The target is a head-tail connector protein from Vibrio. The site is a largely helical surface with an adjoining loop, where nonpolar side chains sit among charged ones.

The target sequence: MIELSEIKLQCRIEIEDTYEDRYLEMLLKAAQSYIDTFLNQKVRWDGSTGDIPLYHDIKLAVLMLIGHWYENREATTAINLKEVPLATNCLLEQYRVIQTGYLRDSV

The starting binder, an antibody Fv: VH: EVQLVESGGGLVQPGGSLRLSCAASGFTIYRSAIHWVRQAPGKGLEWVGWIIVHIGFTDYADSVKGRFTISADTSKNTAYLQMNSLRAEDTAVYYCARMDSEDDYWGQGTLVTVSS VL: DIQMTQSPSSLSASVGDRVTITCRASQDINYLLAWYQQKPGKAPKLLIYSADKLDSGVPSRFSGSGSGTDFTLTISSLQPEDFATYYCQQEDETPYTFGQGTKVEIK

A model of the two together, with the target as the first chain:
Amino acid sequence: MIELSEIKLQCRIEIEDTYEDRYLEMLLKAAQSYIDTFLNQKVRWDGSTGDIPLYHDIKLAVLMLIGHWYENREATTAINLKEVPLATNCLLEQYRVIQTGYLRDSV
Amino acid sequence: EVQLVESGGGLVQPGGSLRLSCAASGFTIYRSAIHWVRQAPGKGLEWVGWIIVHIGFTDYADSVKGRFTISADTSKNTAYLQMNSLRAEDTAVYYCARMDSEDDYWGQGTLVTVSS
Amino acid sequence: DIQMTQSPSSLSASVGDRVTITCRASQDINYLLAWYQQKPGKAPKLLIYSADKLDSGVPSRFSGSGSGTDFTLTISSLQPEDFATYYCQQEDETPYTFGQGTKVEIK
């Protein structure tokens, strides 16, 4: 489980400042969607169904991604916002499920 | 002041297309999540989809997925709802809204009627 | 999709009455619930976000409570301007579904 307080710490937002709580939750959903797609499998984000647990590396990747997006929200020249920091992808690569090289899915 | 204004509604035949605009003033949509919500006459509210503008992330309700596309043009401070393959059940007042803080901002709505 | 069920569908009440509207989610949505008020011909107006936090400018007679699957909107002393339709909306996962609405009518 990724708590809003952890996201606020990453973004340097006071815990008592609730003004952007809804926006931070929306960024969290976007980050979870990105990571599930990147891994080609589903993380158990809240202890529900999924293929793999929320490992510490994955949690750190979420926080880094949200921090990156939040910081660049203020930028007027935000380029490559869909590209993630290299460190984020390095943390995730070990959990990635890669399709085999078959020409067509026959199995 | 903060304002959202929808436009582009009207009468369209089934299978037709229509593009709605959501013009924002008093804030920068680049820093916002913009939602589209519709309400069929005499019915409740239905979430249509959203865009987190600065990262380009979108998602949609199943009822419109594949037919509707949400986009934004930050130079015009405007979000769009492109509606294709329209059906009678898409008839509704369409609202755009910023729902990403303690304060919500909603437009006045624009009516879309899908009828032969 | 998360189903949101409001109860009751309508109610009749007098000025000064205490009014309670409930909203049930088909799965745990934590505290990610908003309440809206809508008057005929108008856009919805946010009352409560994150289950129990008042939007700015909302009168203190409105309050929200609950977490998980069961949520309540309470109007402690109904005023003439409170006759409207009320909707809950979950903000946990897309599609961000609304309840079917509760119409509050004058008795």

Binder residues carry H: for the heavy chain or L: for the light chain, numbered sequentially along each, and target residues have no prefix. Every structure and outcome here comes from prediction, not measurement.

At the start, CDR-H2 lies against Tyr23, Met26 and Trp69, while CDR-H1 meets the loop at Arg73 and Glu74. CDR-H3 runs past Tyr19, and H:Asp104 and L:Glu91 form salt bridges with Arg22. Each trial alters the running best, which begins as this design.

## Trial 1: H:G56R

The CDR-H2 swap H:G56R is predicted to leave binding about the same. The glycine only grazes Lys82, and the arginine finds no steady partner despite its reach. Some packing by H:Arg31 and H:His54 also disappears. The swap is not kept.

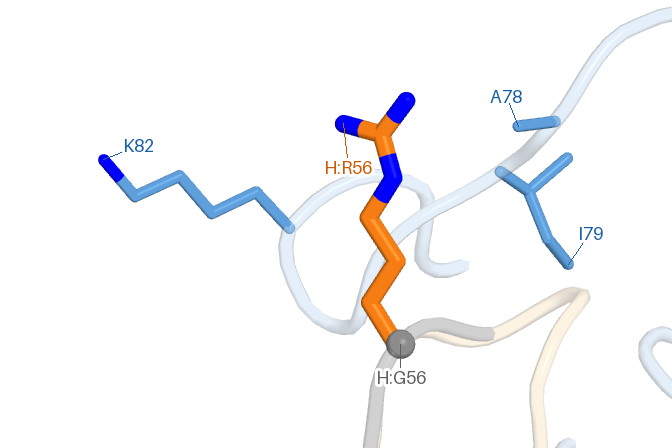
H:G56R near Ala78, Ile79 and Lys82, with the old residue in gray, the new one in orange and target residues in blue. In every panel, a dashed line is a polar contact in that particular model; the text follows the consensus of the predictions, so the two can differ.

## Trial 2: H:E102D

Shortening an acidic side chain in CDR-H3 with H:E102D makes little difference to predicted binding. Aspartate still rests against Tyr19 but gives up the glutamate's hydrogen bonds to Thr18 and the Tyr19 backbone, which suggests that those bonds contribute little. The starting design stays.

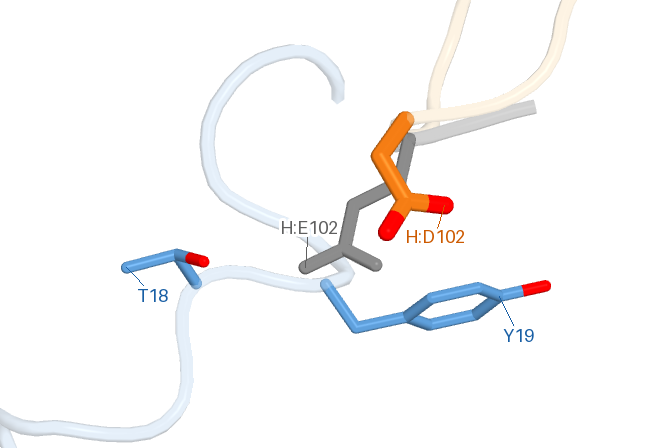
H:E102D beside Thr18 and Tyr19.

## Trial 3: H:R31D + H:M99E + L:Y31I

Together, H:R31D + H:M99E + L:Y31I are predicted to diminish binding sharply. In the running best, H:Arg31 pairs with Glu74, H:Met99 brushes Arg22 and Met26, and L:Tyr31 hydrogen-bonds to Glu25. The variant cannot be placed reliably on the target, so its contacts offer no explanation, and it is dropped.

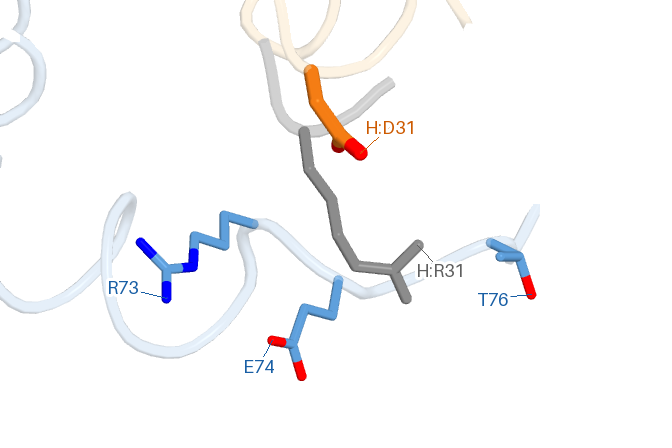
H:R31D with Arg73, Glu74 and Thr76.

## Trial 4: H:H54F

In CDR-H2, H:H54F is predicted to boost binding. The histidine hydrogen-bonds to Tyr23 and the Trp69 backbone. Phenylalanine cannot make those bonds, and instead settles against Leu27, Trp69 and Leu81 as the binder shifts. H:Ile52 and H:Ile55 gain contact with Ala30, while H:Arg31 loses its salt bridge to Glu74.

A better fit to this nonpolar patch probably outweighs the lost polar contacts. The variant becomes the running best.

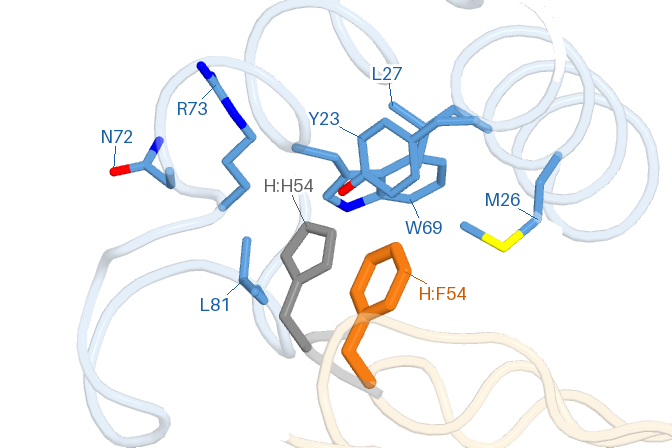
H:H54F among Tyr23, Leu27, Trp69, Arg73 and Leu81.

## Trial 5: H:S32D + H:F57W + L:Y49F

With H:S32D + H:F57W + L:Y49F, predicted binding holds roughly steady. H:Asp32, like the serine, hardly reaches the target. H:Trp57 keeps the contact with Ser33 and extends to Lys29, and L:Phe49 lies against Arg22 as the tyrosine does. The new rings seem to do much the same job as the old, and none of the swaps is carried forward.

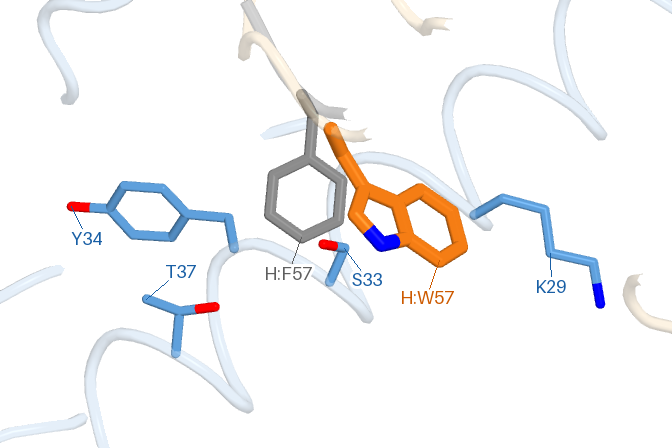
H:F57W alongside Lys29, Ser33, Tyr34 and Thr37.

## Trial 6: H:D100Y + L:D92E

The pair H:D100Y + L:D92E is predicted to diminish binding greatly. In CDR-H3, H:Asp100 touches Met26 and shares a backbone hydrogen bond with Tyr23. The tyrosine leans on Tyr23, and its backbone bonds to Arg22 instead. In CDR-L3, L:Glu92 keeps the backbone bond to Lys29 but brings its negative charge close to Asp46.

Either a disturbed CDR-H3 or charge repulsion could be responsible. Both swaps are discarded.

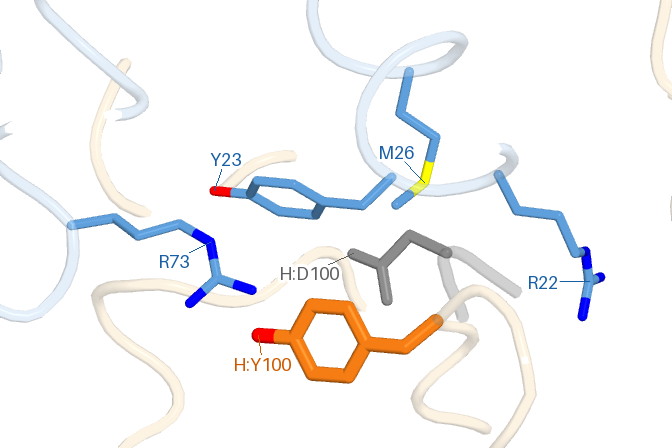
H:D100Y with Arg22, Tyr23, Met26 and Arg73.

## Trial 7: H:D100R

On its own, H:D100R is predicted to diminish binding severely. No dependable pose emerges to show what becomes of the aspartate's contacts with Tyr23 and Met26. A long, positive side chain plausibly fits poorly near Arg22 and Arg73, though size and charge cannot be separated here. The aspartate stays.

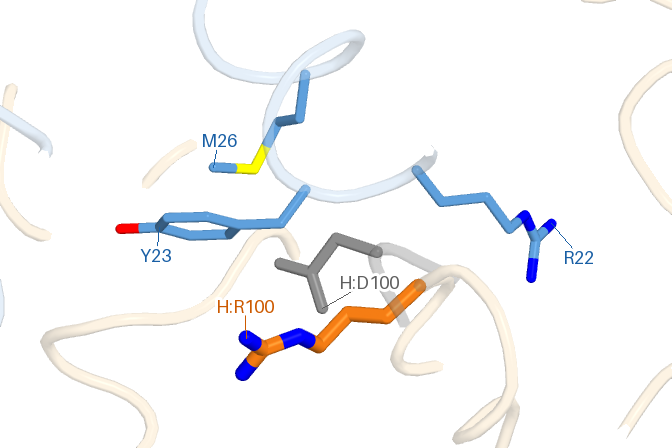
H:D100R laid onto the earlier design's pose, beside Arg22, Tyr23 and Met26.

## Trial 8: H:F54H + H:E102G + L:L32D

Combining H:F54H + H:E102G + L:L32D is predicted to diminish binding by a wide margin. The histidine regains its hydrogen bonds, but the binder shifts, and H:Ile52 and H:Ile55 leave Ala30. H:Gly102 loses the glutamate's contact with Tyr19, and L:Asp32 trades the leucine's packing against Glu25 for a salt bridge to Lys29.

Undoing trial 4 likely explains part of the loss, while the share of the other swaps is unknown. The running best is unchanged.

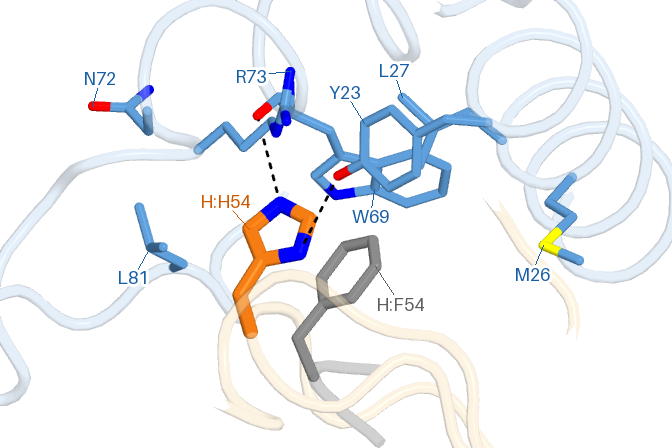
H:F54H among Tyr23, Leu27, Trp69, Arg73 and Leu81.

## Trial 9: H:Y30R + H:E102G + L:Y49L

The set H:Y30R + H:E102G + L:Y49L is predicted to boost binding. Where H:Tyr30 rests on Leu81, the arginine hydrogen-bonds to the backbone of Arg73, Ala75 and Thr77. Its guanidinium group is a good donor for the exposed carbonyls of a loop. H:Gly102 now meets Tyr19 backbone to backbone, and L:Leu49 takes over the packing against Arg22.

The pose shifts too, bringing H:His35 onto Met26 and restoring the salt bridge from H:Arg31 to Glu74. The grip on the loop is an appealing explanation, but no swap is tested alone. All three enter the running best.

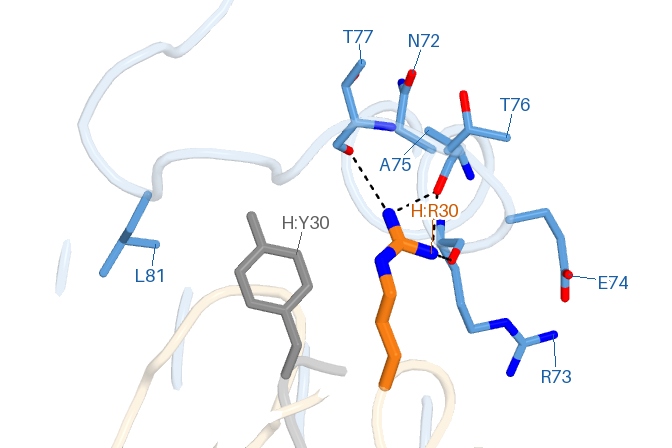
H:Y30R with the target loop from Asn72 to Thr77, and Leu81.

## Trial 10: H:R30H + H:R31K

In CDR-H1, H:R30H + H:R31K is predicted to diminish binding. H:His30 loses the bonds to the loop backbone and only skims Leu81, whereas H:Lys31 preserves the packing and the salt bridge to Glu74. That contrast points to H:Arg30 as the likelier loss. Neither swap is kept.

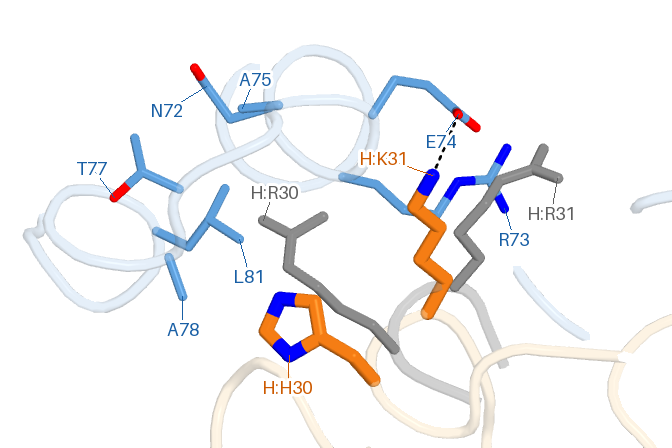
H:R30H + H:R31K near Arg73, Glu74, Ala75, Thr77 and Leu81.

## Trial 11: H:S32G + H:D104Y

Making H:S32G + H:D104Y is predicted to diminish binding steeply. H:Ser32 has only a glancing contact with Tyr23, but H:Asp104 forms a salt bridge with Arg22 that a neutral tyrosine cannot reproduce. The missing charge is a reasonable suspect, although there is no trustworthy pose to confirm it. The running best stands.

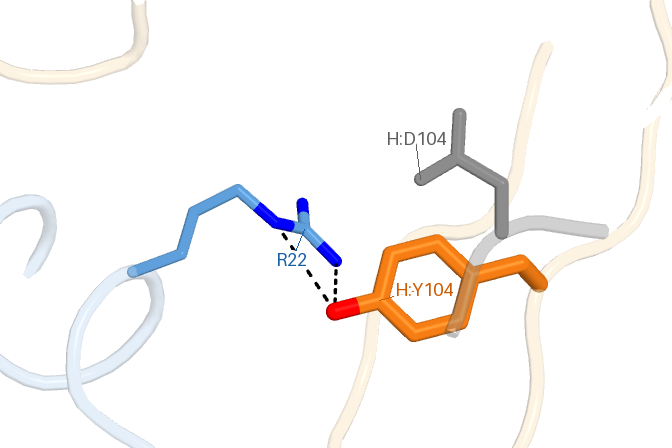
H:D104Y beside Arg22.

## Trial 12: L:D92H

The single CDR-L3 swap L:D92H is predicted to diminish binding. The aspartate hydrogen-bonds through its backbone to Lys29, which the histidine scarcely reaches, and H:Asp103 also loses its packing against Tyr19. A short acidic side chain may help hold CDR-L3 near the positive lysine. The aspartate is retained.

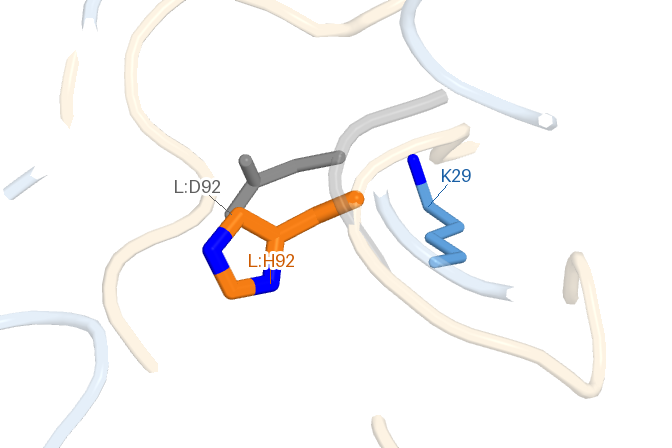
L:D92H beside Lys29.

## Trial 13: H:R31N + H:M99E

Pairing H:R31N + H:M99E is predicted to diminish binding heavily. Asparagine cannot replace the arginine's salt bridge to Glu74, and glutamate puts a charge where methionine lightly touches Arg22 and Met26. The new contacts are unknown because the pose is uncertain. H:M99E also features in the large loss of trial 3, which casts suspicion on it without isolating it. The pair is dropped.

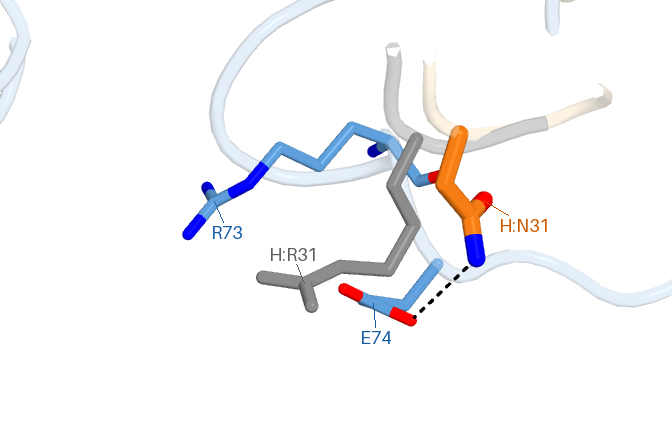
H:R31N next to Arg73 and Glu74.

## Trial 14: H:R30L + H:I55N + H:S101Q

Spanning the heavy-chain CDRs, H:R30L + H:I55N + H:S101Q is predicted to diminish binding. In a shifted pose, H:Leu30 lies against Thr77, Ala78 and Leu81 but lacks the arginine's hydrogen bonds. H:Asn55 bonds to the Ala30 backbone and gives up the isoleucine's contact with Trp69 and Leu81. H:Gln101 touches Tyr23, and its backbone bond goes to Tyr19 rather than Arg22.

The new contacts apparently fail to repay what is lost at the loop and the nonpolar patch. The swaps are set aside.

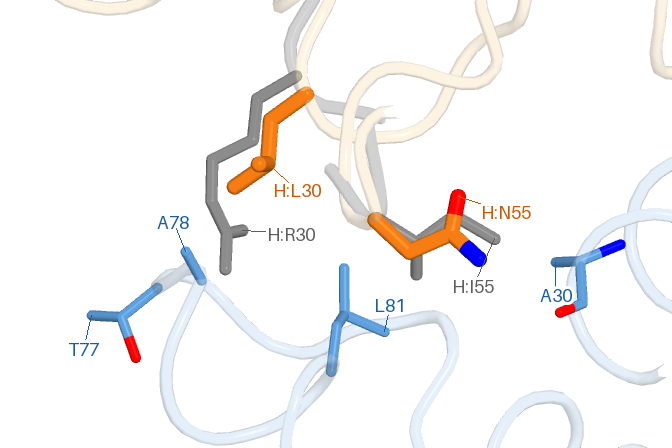
H:R30L + H:I55N near Ala30, Thr77, Ala78 and Leu81, with the old binder laid onto the new pose.

## Trial 15: H:I55V + H:D100W + H:S101Y

The combination H:I55V + H:D100W + H:S101Y is predicted to diminish binding drastically. Valine shortens the side chain facing Trp69 and Leu81, and large rings replace small CDR-H3 residues whose backbones bond to Tyr23 and Arg22. Crowding would fit the earlier results at H:Asp100, but without a reliable pose it remains a guess. Nothing is carried forward.

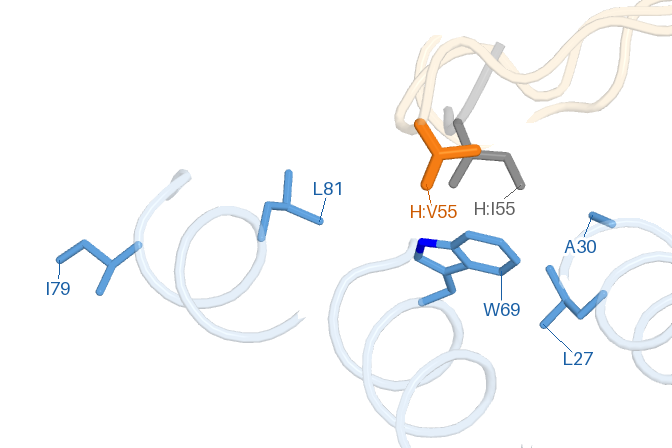
H:I55V among Leu27, Ala30, Trp69, Ile79 and Leu81.

## Trial 16: H:F57I + H:S101G + H:G102I

Introducing H:F57I + H:S101G + H:G102I is predicted to diminish binding sharply. H:Ile57 keeps Ala30 but exchanges Ser33 for Trp69. H:Gly101 retains the backbone bond to Arg22 while losing contact with Tyr19, and H:Ile102 presses against Tyr19 without the glycine's backbone bond.

Contacts from H:His35 to Met26 and from H:Ile52 to Leu27 also vanish, suggesting a poorer fit across the site. The running best is unchanged.

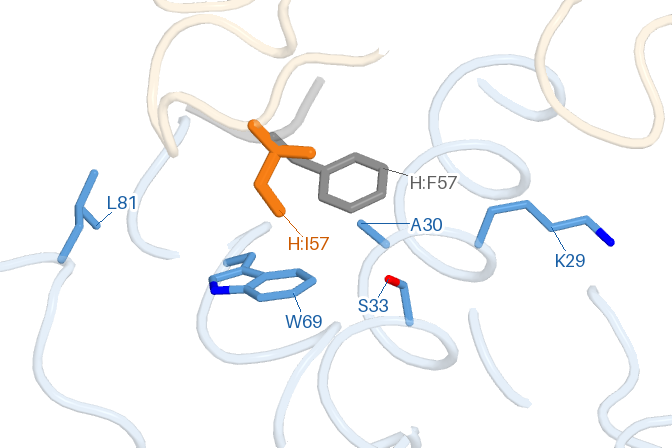
H:F57I with Lys29, Ala30, Ser33, Trp69 and Leu81.

## Trial 17: H:R31E + H:F54Q

Together, H:R31E + H:F54Q are predicted to boost binding. H:Gln54 keeps the phenylalanine's packing against Trp69 and Arg73, adds hydrogen bonds to Tyr23 and the Trp69 backbone, and pairs its own backbone with that of Ile79. H:Glu31 removes a positive charge from beside Arg73 and bonds to that residue through its backbone, at the price of turning the Glu74 salt bridge into a meeting of like charges. H:Arg30 also gains a bond to the Asn72 backbone.

The earlier H:His54 makes similar bonds to Tyr23 and Trp69 yet trails phenylalanine, so those bonds alone are unlikely to explain the gain. Glutamine's flexibility, the changed surroundings or H:Glu31 could each matter. Both swaps join the running best.

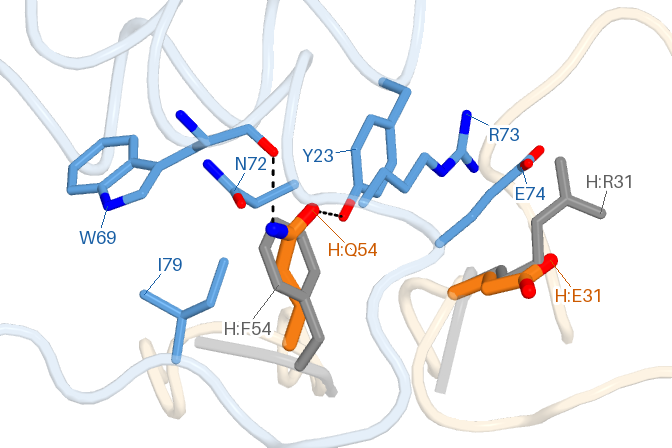
H:R31E + H:F54Q with Tyr23, Trp69, Asn72, Arg73, Glu74 and Ile79.

## The resulting design

The overall best comes from trial 17. It carries H:Y30R + H:R31E + H:H54Q + H:E102G + L:Y49L, a set predicted to boost binding greatly over the start, and its interface is modelled with confidence.

Its sequence: VH: EVQLVESGGGLVQPGGSLRLSCAASGFTIRESAIHWVRQAPGKGLEWVGWIIVQIGFTDYADSVKGRFTISADTSKNTAYLQMNSLRAEDTAVYYCARMDSGDDYWGQGTLVTVSS VL: DIQMTQSPSSLSASVGDRVTITCRASQDINYLLAWYQQKPGKAPKLLILSADKLDSGVPSRFSGSGSGTDFTLTISSLQPEDFATYYCQQEDETPYTFGQGTKVEIK

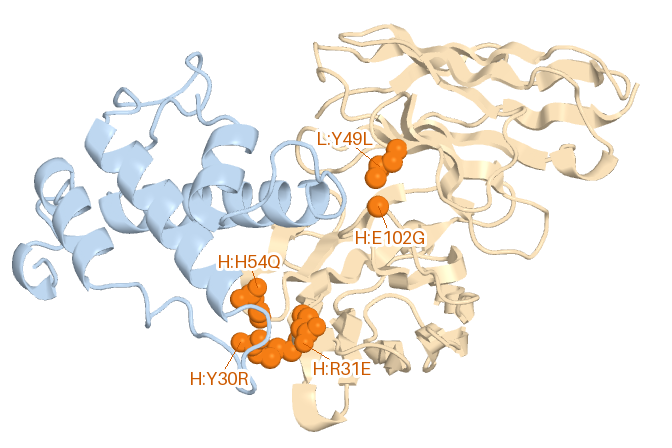
The whole final complex, with the target in pale blue, the binder in pale orange and side chains that differ from the start as orange spheres.

## What this target wants from a binder

At the loop from Asn72 to Thr77, the predictions favor a long hydrogen-bond donor, H:Arg30. Variants with histidine or leucine there fare worse, though always alongside other swaps. A salt bridge to Glu74 appears dispensable.

Around Trp69, Leu27 and Ala30, the favored design keeps the nonpolar H:Ile52, H:Ile55 and H:Phe57. At position H:54, phenylalanine outperforms histidine, and glutamine, which both packs and hydrogen-bonds, does better still when accompanied by H:Glu31.

Along Tyr19 to Met26, the predictions favor small CDR-H3 residues whose backbones can approach the target: H:Asp100, H:Ser101 and H:Gly102. They also favor acids near the target's basic residues, with H:Asp104 and the never-varied L:Glu91 at Arg22, and L:Asp92 by Lys29.

The clearest swaps to avoid are H:D100R and L:D92H, each predicted to diminish binding on its own. Combined swaps also argue against large rings in place of H:Asp100, glutamate in place of H:Met99, and removing the charge of H:Asp104.